# Reading a nanobody's interface on a DUF721 protein, edit by edit

How does a small antibody domain hold on to a protein whose surface is partly greasy and partly charged? Our target is a DUF721 domain-containing protein from the Bacteroidota/Chlorobiota group, and the sequence may be just one domain of it. Nothing here was measured in a laboratory: the structures and the binding outcomes are all computed predictions.

Target sequence: MTSNNENSLKDVLQMLFDSYGWTEKMDGIRVVNLWEKVVGGIIAKHTTNKYVKDGIFYVAVDSSVLRNELYMKRSSIVKELNDEMGKKVIKEIIFN

Starting binder, a nanobody: EVQLVESGGGLVQAGGSLRLSCVASGITLEGLILAWYRQPPGNERDWVATIYDEIPVYADSVKGRFTVSRDNAKNTLYLQMNSLEPEDTATYYCWDYNNDIWGQGTLVTVSS

Here is the predicted structure of the unmutated complex.
Amino acid sequence: MTSNNENSLKDVLQMLFDSYGWTEKMDGIRVVNLWEKVVGGIIAKHTTNKYVKDGIFYVAVDSSVLRNELYMKRSSIVKELNDEMGKKVIKEIIFN
Amino acid sequence: EVQLVESGGGLVQAGGSLRLSCVASGITLEGLILAWYRQPPGNERDWVATIYDEIPVYADSVKGRFTVSRDNAKNTLYLQMNSLEPEDTATYYCWDYNNDIWGQGTLVTVSS
């Protein structure tokens, strides 16, 4: 564990969502947590917001060059995220 | 620049109420997992409440007394605190889980 506060909240959230039977709601959170693994630390550092709503992954990036590069790779990124989840969680990614 | 700014803290008598606000700039709060934490004087930061997709979850110590909500139009997270007790005295922080961003905190002091 690298941070007690972050890890504790993540564990509590996972337990509470699992307890209420809202595992599908947690899928969006898991995708958000996979972002850096899929795109690497440099792109993650330029990411200013990321969230999932209604099967769409919204990502804000503060560099127009990186945003354009990510847009061109969007189908590959979606596939990799879903592969990491073991199921289709997101159908589209939108870069702002 | 992305910022979360808490406000609404102050001195209140036991049994009283306060509403805390956490206003975001440079980021849209919609769709995020948002939380309130508090740090009592001389103690560790403790979880208070979380809201995700308009569904709140509360620590046992505040359940029934505190209400967390989000107003997407005002880009603001709220914590309504009722029936306050001296044990609720703490600096209260909002936290954006998705992007790992903390506010600066707002102090709440509950006198008996």
């Amino acid at each position: 564990m690298t941070s007690n506060n972050e890890n504790s909240l993540k564990d509590v959230l996972q337990m509470l969502f699992d307890s209420y039977g809202w595992t599908e709601k947690m899928d969006g959170i898991r995708v958000v947590n996979l972002w850096e693994k899929v795109v690497g630390g440099i792109i993650a550092k330029h990411t200013t917001n990321k969230y999932v709503k209604d099967g769409i992954f919204y990502v804000a990036v503060d560099s127009s060059v990186l945003r354009n590069e990510l847009y061109m790779k969007r189908s590959s990124i979606v596939k990799e995220l879903n592969d990491e989840m073991g199921k289709k969680v997101i159908k589209e990614i939108i870069f702002n | 620049e992305v910022q979360l700014v808490e406000s609404g803290g102050g001195l209140v008598q036991a049994g009283g109420s306060l509403r805390l606000s956490c206003v975001a700039s440079g980021i849209t709060l919609e769709g995020l997992i948002l939380a309130w934490y508090r740090q009592p004087p001389g103690n560790e930061r403790d979880w208070v409440a979380t809201i995700y997709d308009e569904i709140p979850v509360y620590a046992d110590s505040v359940k029934g007394r505190f209400t967390v909500s989000r107003d997407n139009a005002k880009n603001t997270l709220y914590l309504q605190m009722n029936s306050l007790e001296p044990e609720d005295t703490a600096t209260y922080y909002c936290w954006d889980y998705n992007n790992d961003i903390w506010g600066q905190g707002t102090l709440v002091t509950v006198s008996s």

Residues are numbered sequentially along each chain, not by an antibody scheme.

Look first at how the starting design sits. In its modelled pose, the binder's Ile33, Tyr37, Trp47, Thr50 and Trp95 rest on greasy helical residues of the target, among them Leu9, Leu13, Leu16 and Ile29. Tyr52 and Asp53 meet the target's Lys25. Along a target strand, Glu30 pairs with Lys53, while Asn98 and Asn99 form hydrogen bonds around Asn49 and Lys50. One blemish: the binder's Asp100 lies near the target's Glu6, which carries the same charge.

Each round edits the template, meaning the best design so far. A variant becomes the new template only if it is predicted to bind better.

## 1. I33T with W95I

In the template, the binder's Ile33 packs against the target's Ile29, and Trp95 covers Leu9. Is the variant carrying I33T and W95I predicted to weaken or strengthen the association with the target?

It weakens it, by a large margin in the predictions, and the template stands. The model finds no trustworthy placement for either new side chain, so there are no new contacts to read. A likely reason is that both edits shrink greasy side chains facing a greasy surface.

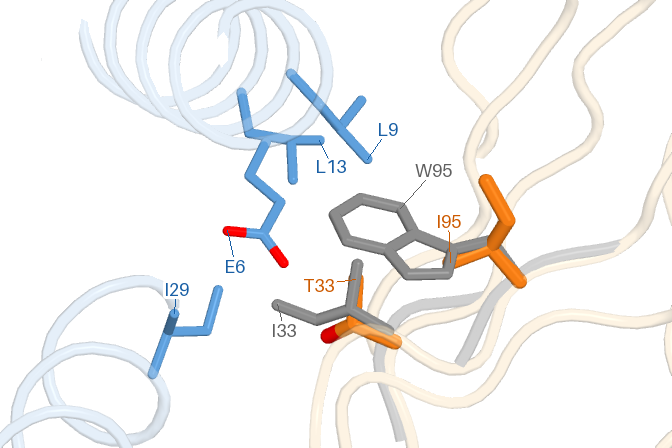
I33T and W95I laid onto the earlier design's pose, with the old side chains gray, the new ones orange and the target's residues, including Leu9, Leu13 and Ile29, blue. Here and below, any dashes link polar atoms that lie close in one sampled model; only those that persist from model to model count as bonds in the text.

## 2. E30L with I55V

Glu30 forms a salt bridge with the target's Lys53, and Ile55 packs on Trp22. If E30L and I55V were adopted, would they be worth keeping for binding?

No; predicted binding declines, plainly though not drastically, and both edits are dropped. The new contacts can't be read with confidence. Leucine carries no charge, so losing the partner of Lys53 probably hurts, but the pair was tested together and I55V may share the blame.

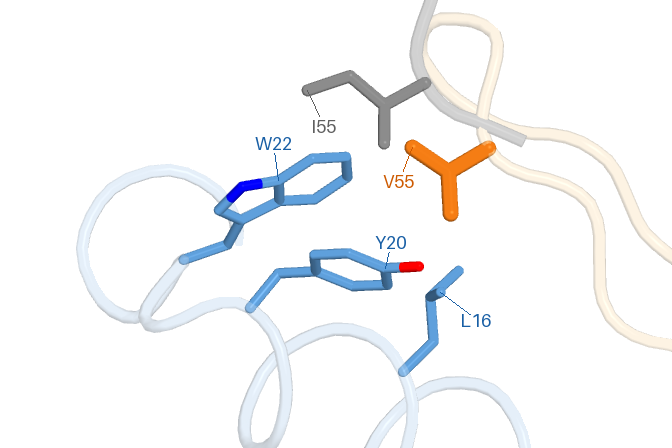
I55V beside the target's Leu16, Tyr20 and Trp22.

## 3. G31H with I33R

Gly31 only grazes the target's Tyr51 and Val52, while Ile33 still packs on Ile29. Imagine a binder that differs from the template only by G31H and I33R. How would its affinity compare?

Much lower, according to the prediction, so the template is unchanged. Neither new residue gets a dependable position. Arginine's positive charge is a plausible culprit, since it would sit where a greasy side chain met a greasy isoleucine.

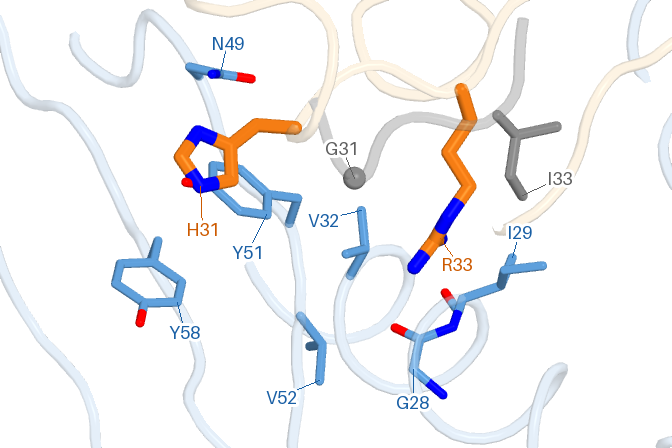
G31H and I33R laid onto the earlier design's pose, near the target's Ile29, Tyr51 and Val52.

## 4. N98L with N99H

Two neighbouring asparagines work along the target's strand. Asn98 hydrogen-bonds to Lys50 through its own backbone, and its side chain bonds to the backbone of Lys50. The Asn99 side chain bonds to Asn49 and to the backbone of Lys50, and also packs on Asn49. Suppose N98L and N99H were present. Would this become a poorer binder?

Yes, a far poorer one by prediction, and neither edit is kept. The replacement contacts are unresolved. Leucine's side chain cannot hydrogen-bond, which may explain part of the loss; the share due to histidine is unknown.

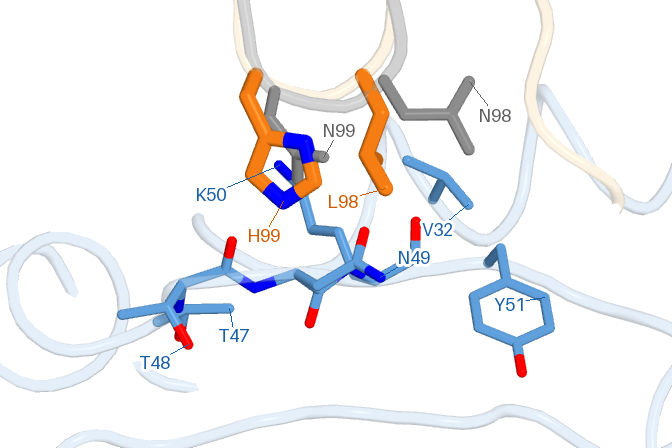
N98L and N99H laid onto the earlier design's pose, near the target's Thr48, Asn49 and Lys50.

## 5. I33W with T50S

Ile33 touches Ile29, and Thr50 packs on Leu13. Now one side chain grows and the other shrinks. In predicted binding, is the variant with I33W and T50S an improvement or a regression over the template?

An improvement, and a plain one. Trp33 now packs on the target's Leu13, Phe17, Met26 and Ile29, while Ser50 has only a glancing contact with Phe17. Nearby, Trp47 gains Leu13, Tyr52 gains Met26 and Ile55 gains Lys25. The broad aromatic ring probably covers more of the greasy patch, though the two edits were not separated. Both carry forward into the new template.

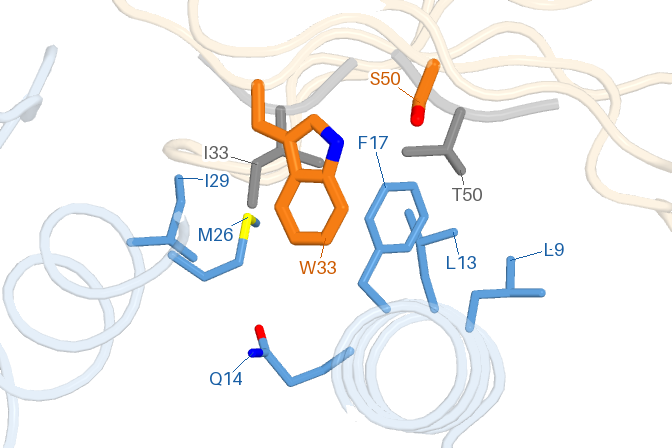
I33W and T50S beside the target's Leu13, Phe17, Met26 and Ile29.

## 6. I27N with W33L

Ile27 packs on the target's Asn49, and Trp33 has the four greasy contacts just described. Do I27N and W33L leave the predicted affinity intact?

No, it plainly increases. The Asn27 side chain hydrogen-bonds to the backbone of Thr48 and still packs on Asn49. Leu33 touches fewer residues than tryptophan did, now Leu16 and Ile29. Glu30 also packs on Lys53, and Val57 on Leu16. A polar side chain plausibly suits the polar strand better than isoleucine, but the gain belongs to the pair. Both edits carry forward, alongside Ser50.

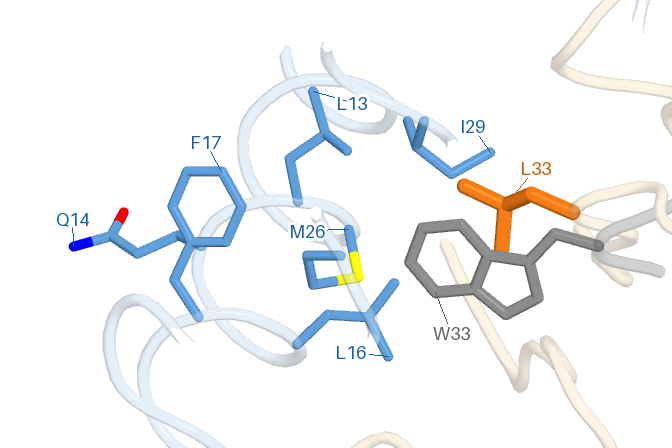
W33L beside the target's Leu13, Leu16, Phe17, Met26 and Ile29.

## 7. L33I with I55L

Leu33 packs on Leu16 and Ile29, and Ile55 on Tyr20 and Lys25. Each edit swaps one greasy isomer for the other. Is the L33I and I55L variant predicted to weaken or strengthen the association?

It weakens it greatly, so the template holds. Ile33 keeps Ile29 but loses Leu16, and Leu55 merely brushes Lys25. The Tyr52 side chain does gain a hydrogen bond to the backbone of Lys25. Side-chain shape may matter here as well as greasiness, since size and polarity hardly change.

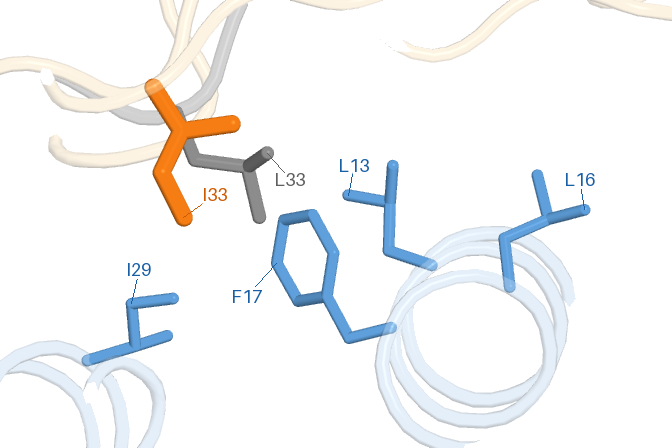
L33I beside the target's Leu13, Leu16, Phe17 and Ile29.

## 8. L33K with S50W

Leu33 still covers Leu16 and Ile29, while Ser50 lightly touches Val12 and Leu16. If L33K and S50W were adopted, would they be worth keeping?

No, predicted binding falls sharply and both are discarded. The model cannot settle where the new side chains go. Lysine probably pays a price for bringing charge to a greasy contact, though the much larger tryptophan may also contribute.

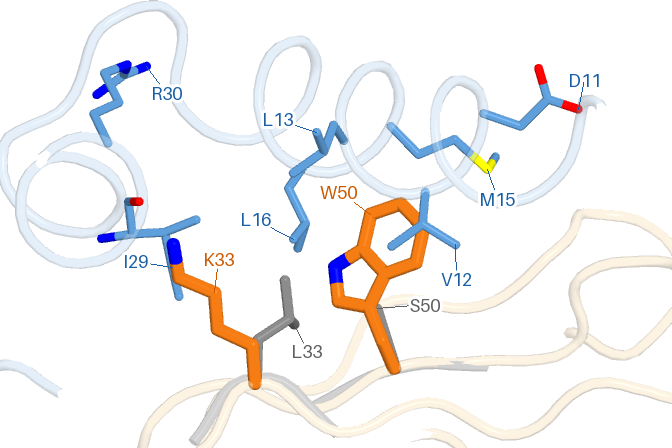
L33K and S50W laid onto the earlier design's pose, near the target's Val12, Leu13, Leu16 and Ile29.

## 9. L33T with Y52D

Besides Leu33 on Leu16 and Ile29, this round touches Tyr52, which packs on Met26 and Ile29. Imagine a version of the template changed only by L33T and Y52D. How would its affinity compare?

Far lower, in the prediction, and the template remains. No reliable new contacts emerge. Both replacements are smaller and more polar than what they replace, a likely handicap against these greasy neighbours.

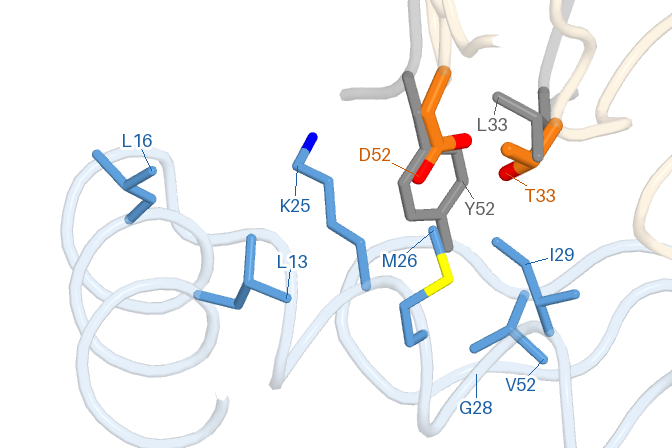
L33T and Y52D beside the target's Leu16, Lys25, Met26 and Ile29.

## 10. L32W with V57I

Leu32 packs on the target's Tyr51, and Val57 on Leu16. Both edits keep the side chains greasy but make them larger. Suppose L32W and V57I were present. Would this be a poorer binder?

Yes, a much poorer one as modelled, and neither edit carries forward. The pose is too uncertain to show what the new side chains do. Extra bulk may fit badly at one or both positions, but the contacts do not settle it.

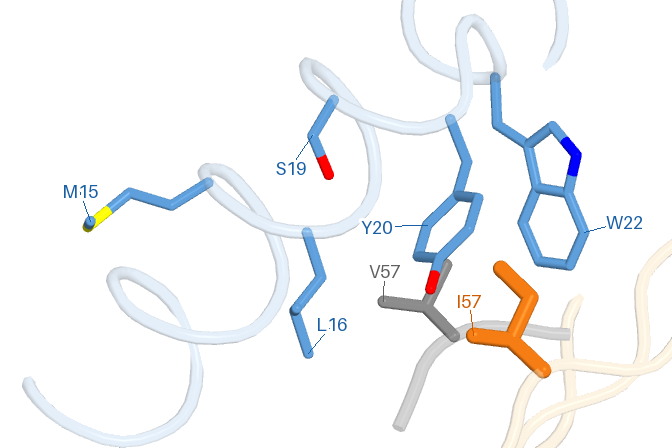
V57I beside the target's Met15, Leu16, Tyr20 and Trp22.

## 11. L33I with S50T

Leu33 packs on Leu16 and Ile29; Ser50 only skims Val12 and Leu16. Both edits restore residues from the starting design. In predicted binding, is the L33I and S50T variant an improvement or a regression?

A regression, and a large one, so Leu33 and Ser50 stay. Yet Ile33 keeps both of its predecessor's contacts, Thr50 packs on Leu16, and Asp53 packs on Lys25. The losses lie elsewhere: Tyr52 leaves Met26, Ile55 leaves Lys25, and Tyr97 no longer packs on Asn33. These changes do not fully explain so large a drop.

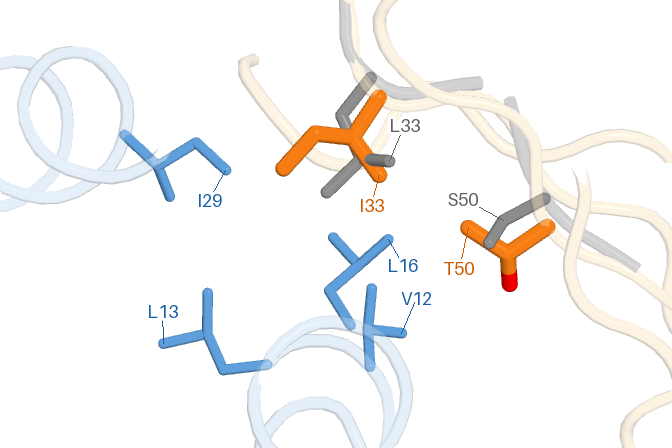
L33I and S50T beside the target's Val12, Leu13, Leu16 and Ile29.

## 12. L33I with Y97M

Tyr97 packs on Leu13, Ile29 and Asn33, and hydrogen-bonds to Asn33. Leu33 keeps its place on Leu16 and Ile29. Do L33I and Y97M leave the predicted affinity intact?

No, it drops steeply, and the template is retained. The model offers no firm view of the new contacts. Methionine is greasy but lacks tyrosine's hydroxyl, so the hydrogen bond to Asn33 is probably missed.

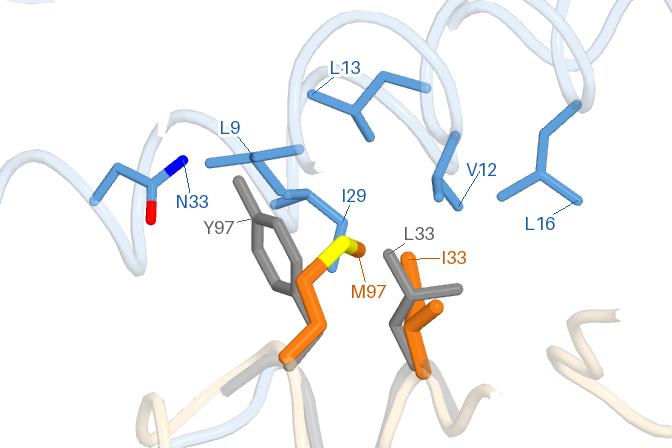
L33I and Y97M beside the target's Leu13, Leu16, Ile29 and Asn33.

## 13. L33I with Y97G

The same two positions change again, with the same starting contacts, but Tyr97 now becomes glycine. Is the L33I and Y97G variant predicted to weaken or strengthen the association?

It weakens it, again by a large margin, and both edits are dropped. The whole pose shifts: Ile33 packs on Leu9 and Ile29, while Gly97 keeps no lasting contact with the target. With no side chain, glycine can supply neither tyrosine's packing nor its hydrogen bond, a likely source of the loss.

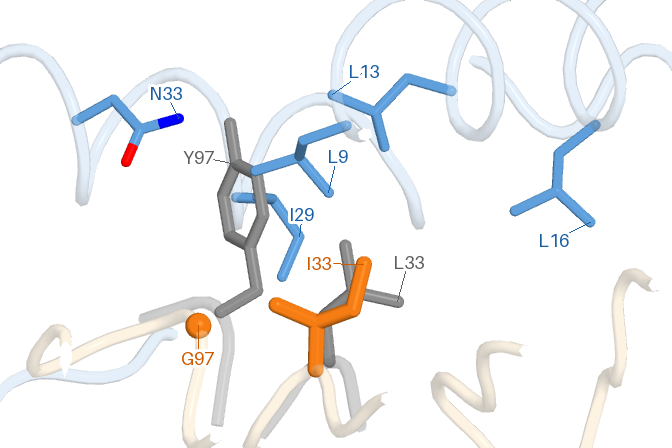
L33I and Y97G beside the target's Leu9, Leu13, Leu16, Ile29 and Asn33.

## 14. L32V with L33F

Leu32 covers Tyr51, and its neighbour Leu33 covers Leu16 and Ile29. One edit trims, the other adds an aromatic ring. If L32V and L33F were adopted, would they be worth keeping?

No, predicted binding declines heavily, and the two leucines remain. The new side chains have no dependable placement. Bulk at 33 is not a sufficient explanation, because the still larger tryptophan appeared there in an improved design. The cause stays open.

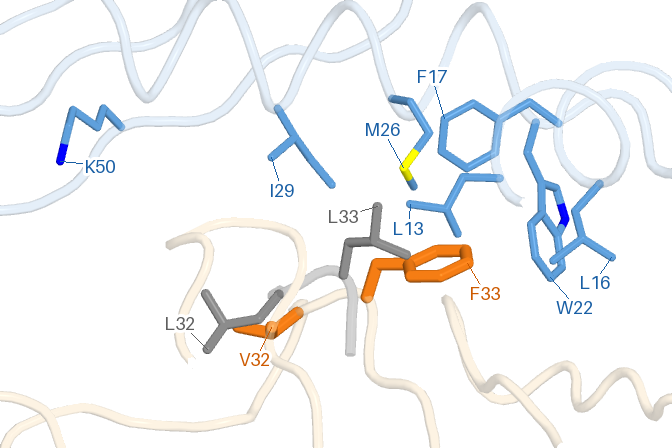
L32V and L33F beside the target's Leu13, Leu16, Phe17, Met26 and Ile29.

## 15. N27R with Y52H

The Asn27 side chain hydrogen-bonds to the backbone of Thr48 and packs on Asn49, while Tyr52 packs on Met26 and Ile29. Imagine the template with only N27R and Y52H added. How would its affinity compare?

Much lower, by prediction, so Asn27 and Tyr52 stay. The new contacts cannot be read. Arginine would bring positive charge towards a strand that already holds Lys50 and Lys53, a plausible source of repulsion, though histidine's effect is not separated.

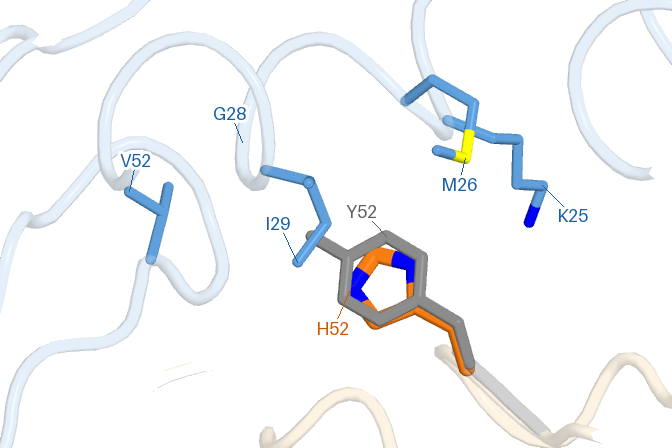
Y52H laid onto the earlier design's pose, near the target's Lys25, Met26 and Ile29.

## 16. E30F with A59M

Glu30 packs on Lys53 and forms a salt bridge with it. Ala59 has no steady contact with the target. Suppose E30F and A59M were present. Would this be a poorer binder?

Yes, a far poorer one in the predictions, and the template keeps both original residues. No clear new pose appears. Phenylalanine has no charge to offer Lys53, so the lost salt bridge is the likelier reason, but A59M cannot be cleared.

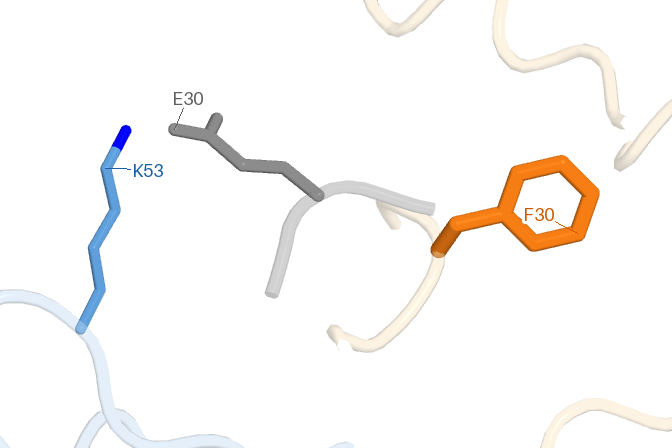
E30F laid onto the earlier design's pose, near the target's Lys53.

## 17. Y97A with N99H

Tyr97 has its packing on Leu13, Ile29 and Asn33 and its hydrogen bond to Asn33. Asn99 bonds through its side chain to Asn49 and to the backbone of Lys50. In predicted binding, is the Y97A and N99H variant an improvement or a regression?

A regression, and a severe one; neither edit is kept. The replacements have no well-defined contacts. Alanine is too small to replace tyrosine's packing and cannot hydrogen-bond through its side chain, which probably accounts for some of the loss.

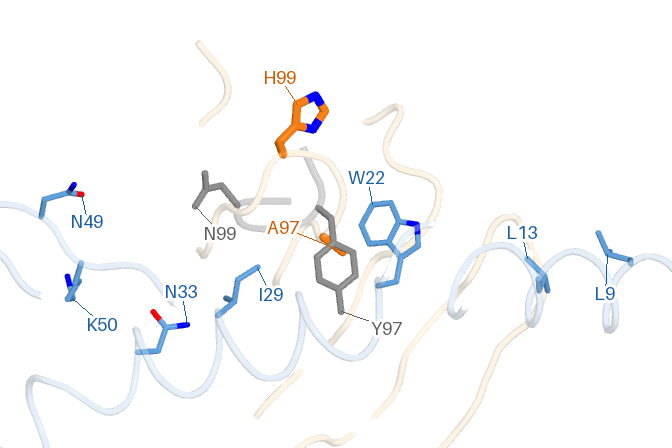
Y97A and N99H beside the target's Leu13, Ile29, Asn33, Asn49 and Lys50.

## What this target wants from a binder

The best design overall is the template that emerged from round 6. It differs from the start by I27N, I33L and T50S, and is predicted to bind far better, through an interface modelled with moderate confidence.

Final binder: EVQLVESGGGLVQAGGSLRLSCVASGNTLEGLLLAWYRQPPGNERDWVASIYDEIPVYADSVKGRFTVSRDNAKNTLYLQMNSLEPEDTATYYCWDYNNDIWGQGTLVTVSS

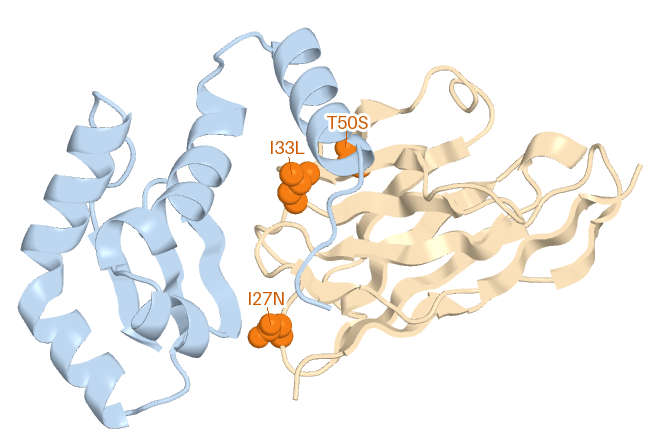
The whole final complex, with the target pale blue, the binder pale orange, and the side chains that differ from the start shown as orange spheres.

So what do the predictions favor? On the helical face, a greasy side chain at position 33, with leucine in the best design and tryptophan in an intermediate one. Threonine, lysine and arginine all appear in losing variants there. So do isoleucine and phenylalanine, so greasiness alone is not enough. Each of these was tested with a partner edit, which leaves some doubt.

Around that spot, the predictions favor keeping Tyr52 on Met26 and Ile29, and Tyr97, which both packs and hydrogen-bonds to Asn33. Every replacement tried at either position lost, always in company. Trp95 on Leu9, Leu32 on Tyr51, Ile55 on Tyr20 and Lys25, and Val57 on Leu16 also look worth preserving, on thinner evidence. Position 50 seems to suit a small residue: serine is in the best design, and variants with tryptophan or a return to threonine fell.

Along the strand, the favored chemistry is polar. Asn27, Asn98 and Asn99 hydrogen-bond around Thr48, Asn49 and Lys50, and Glu30 answers the charge of Lys53. The predictions advise against giving up that negative charge or adding a positive one at position 27, though neither was tested alone.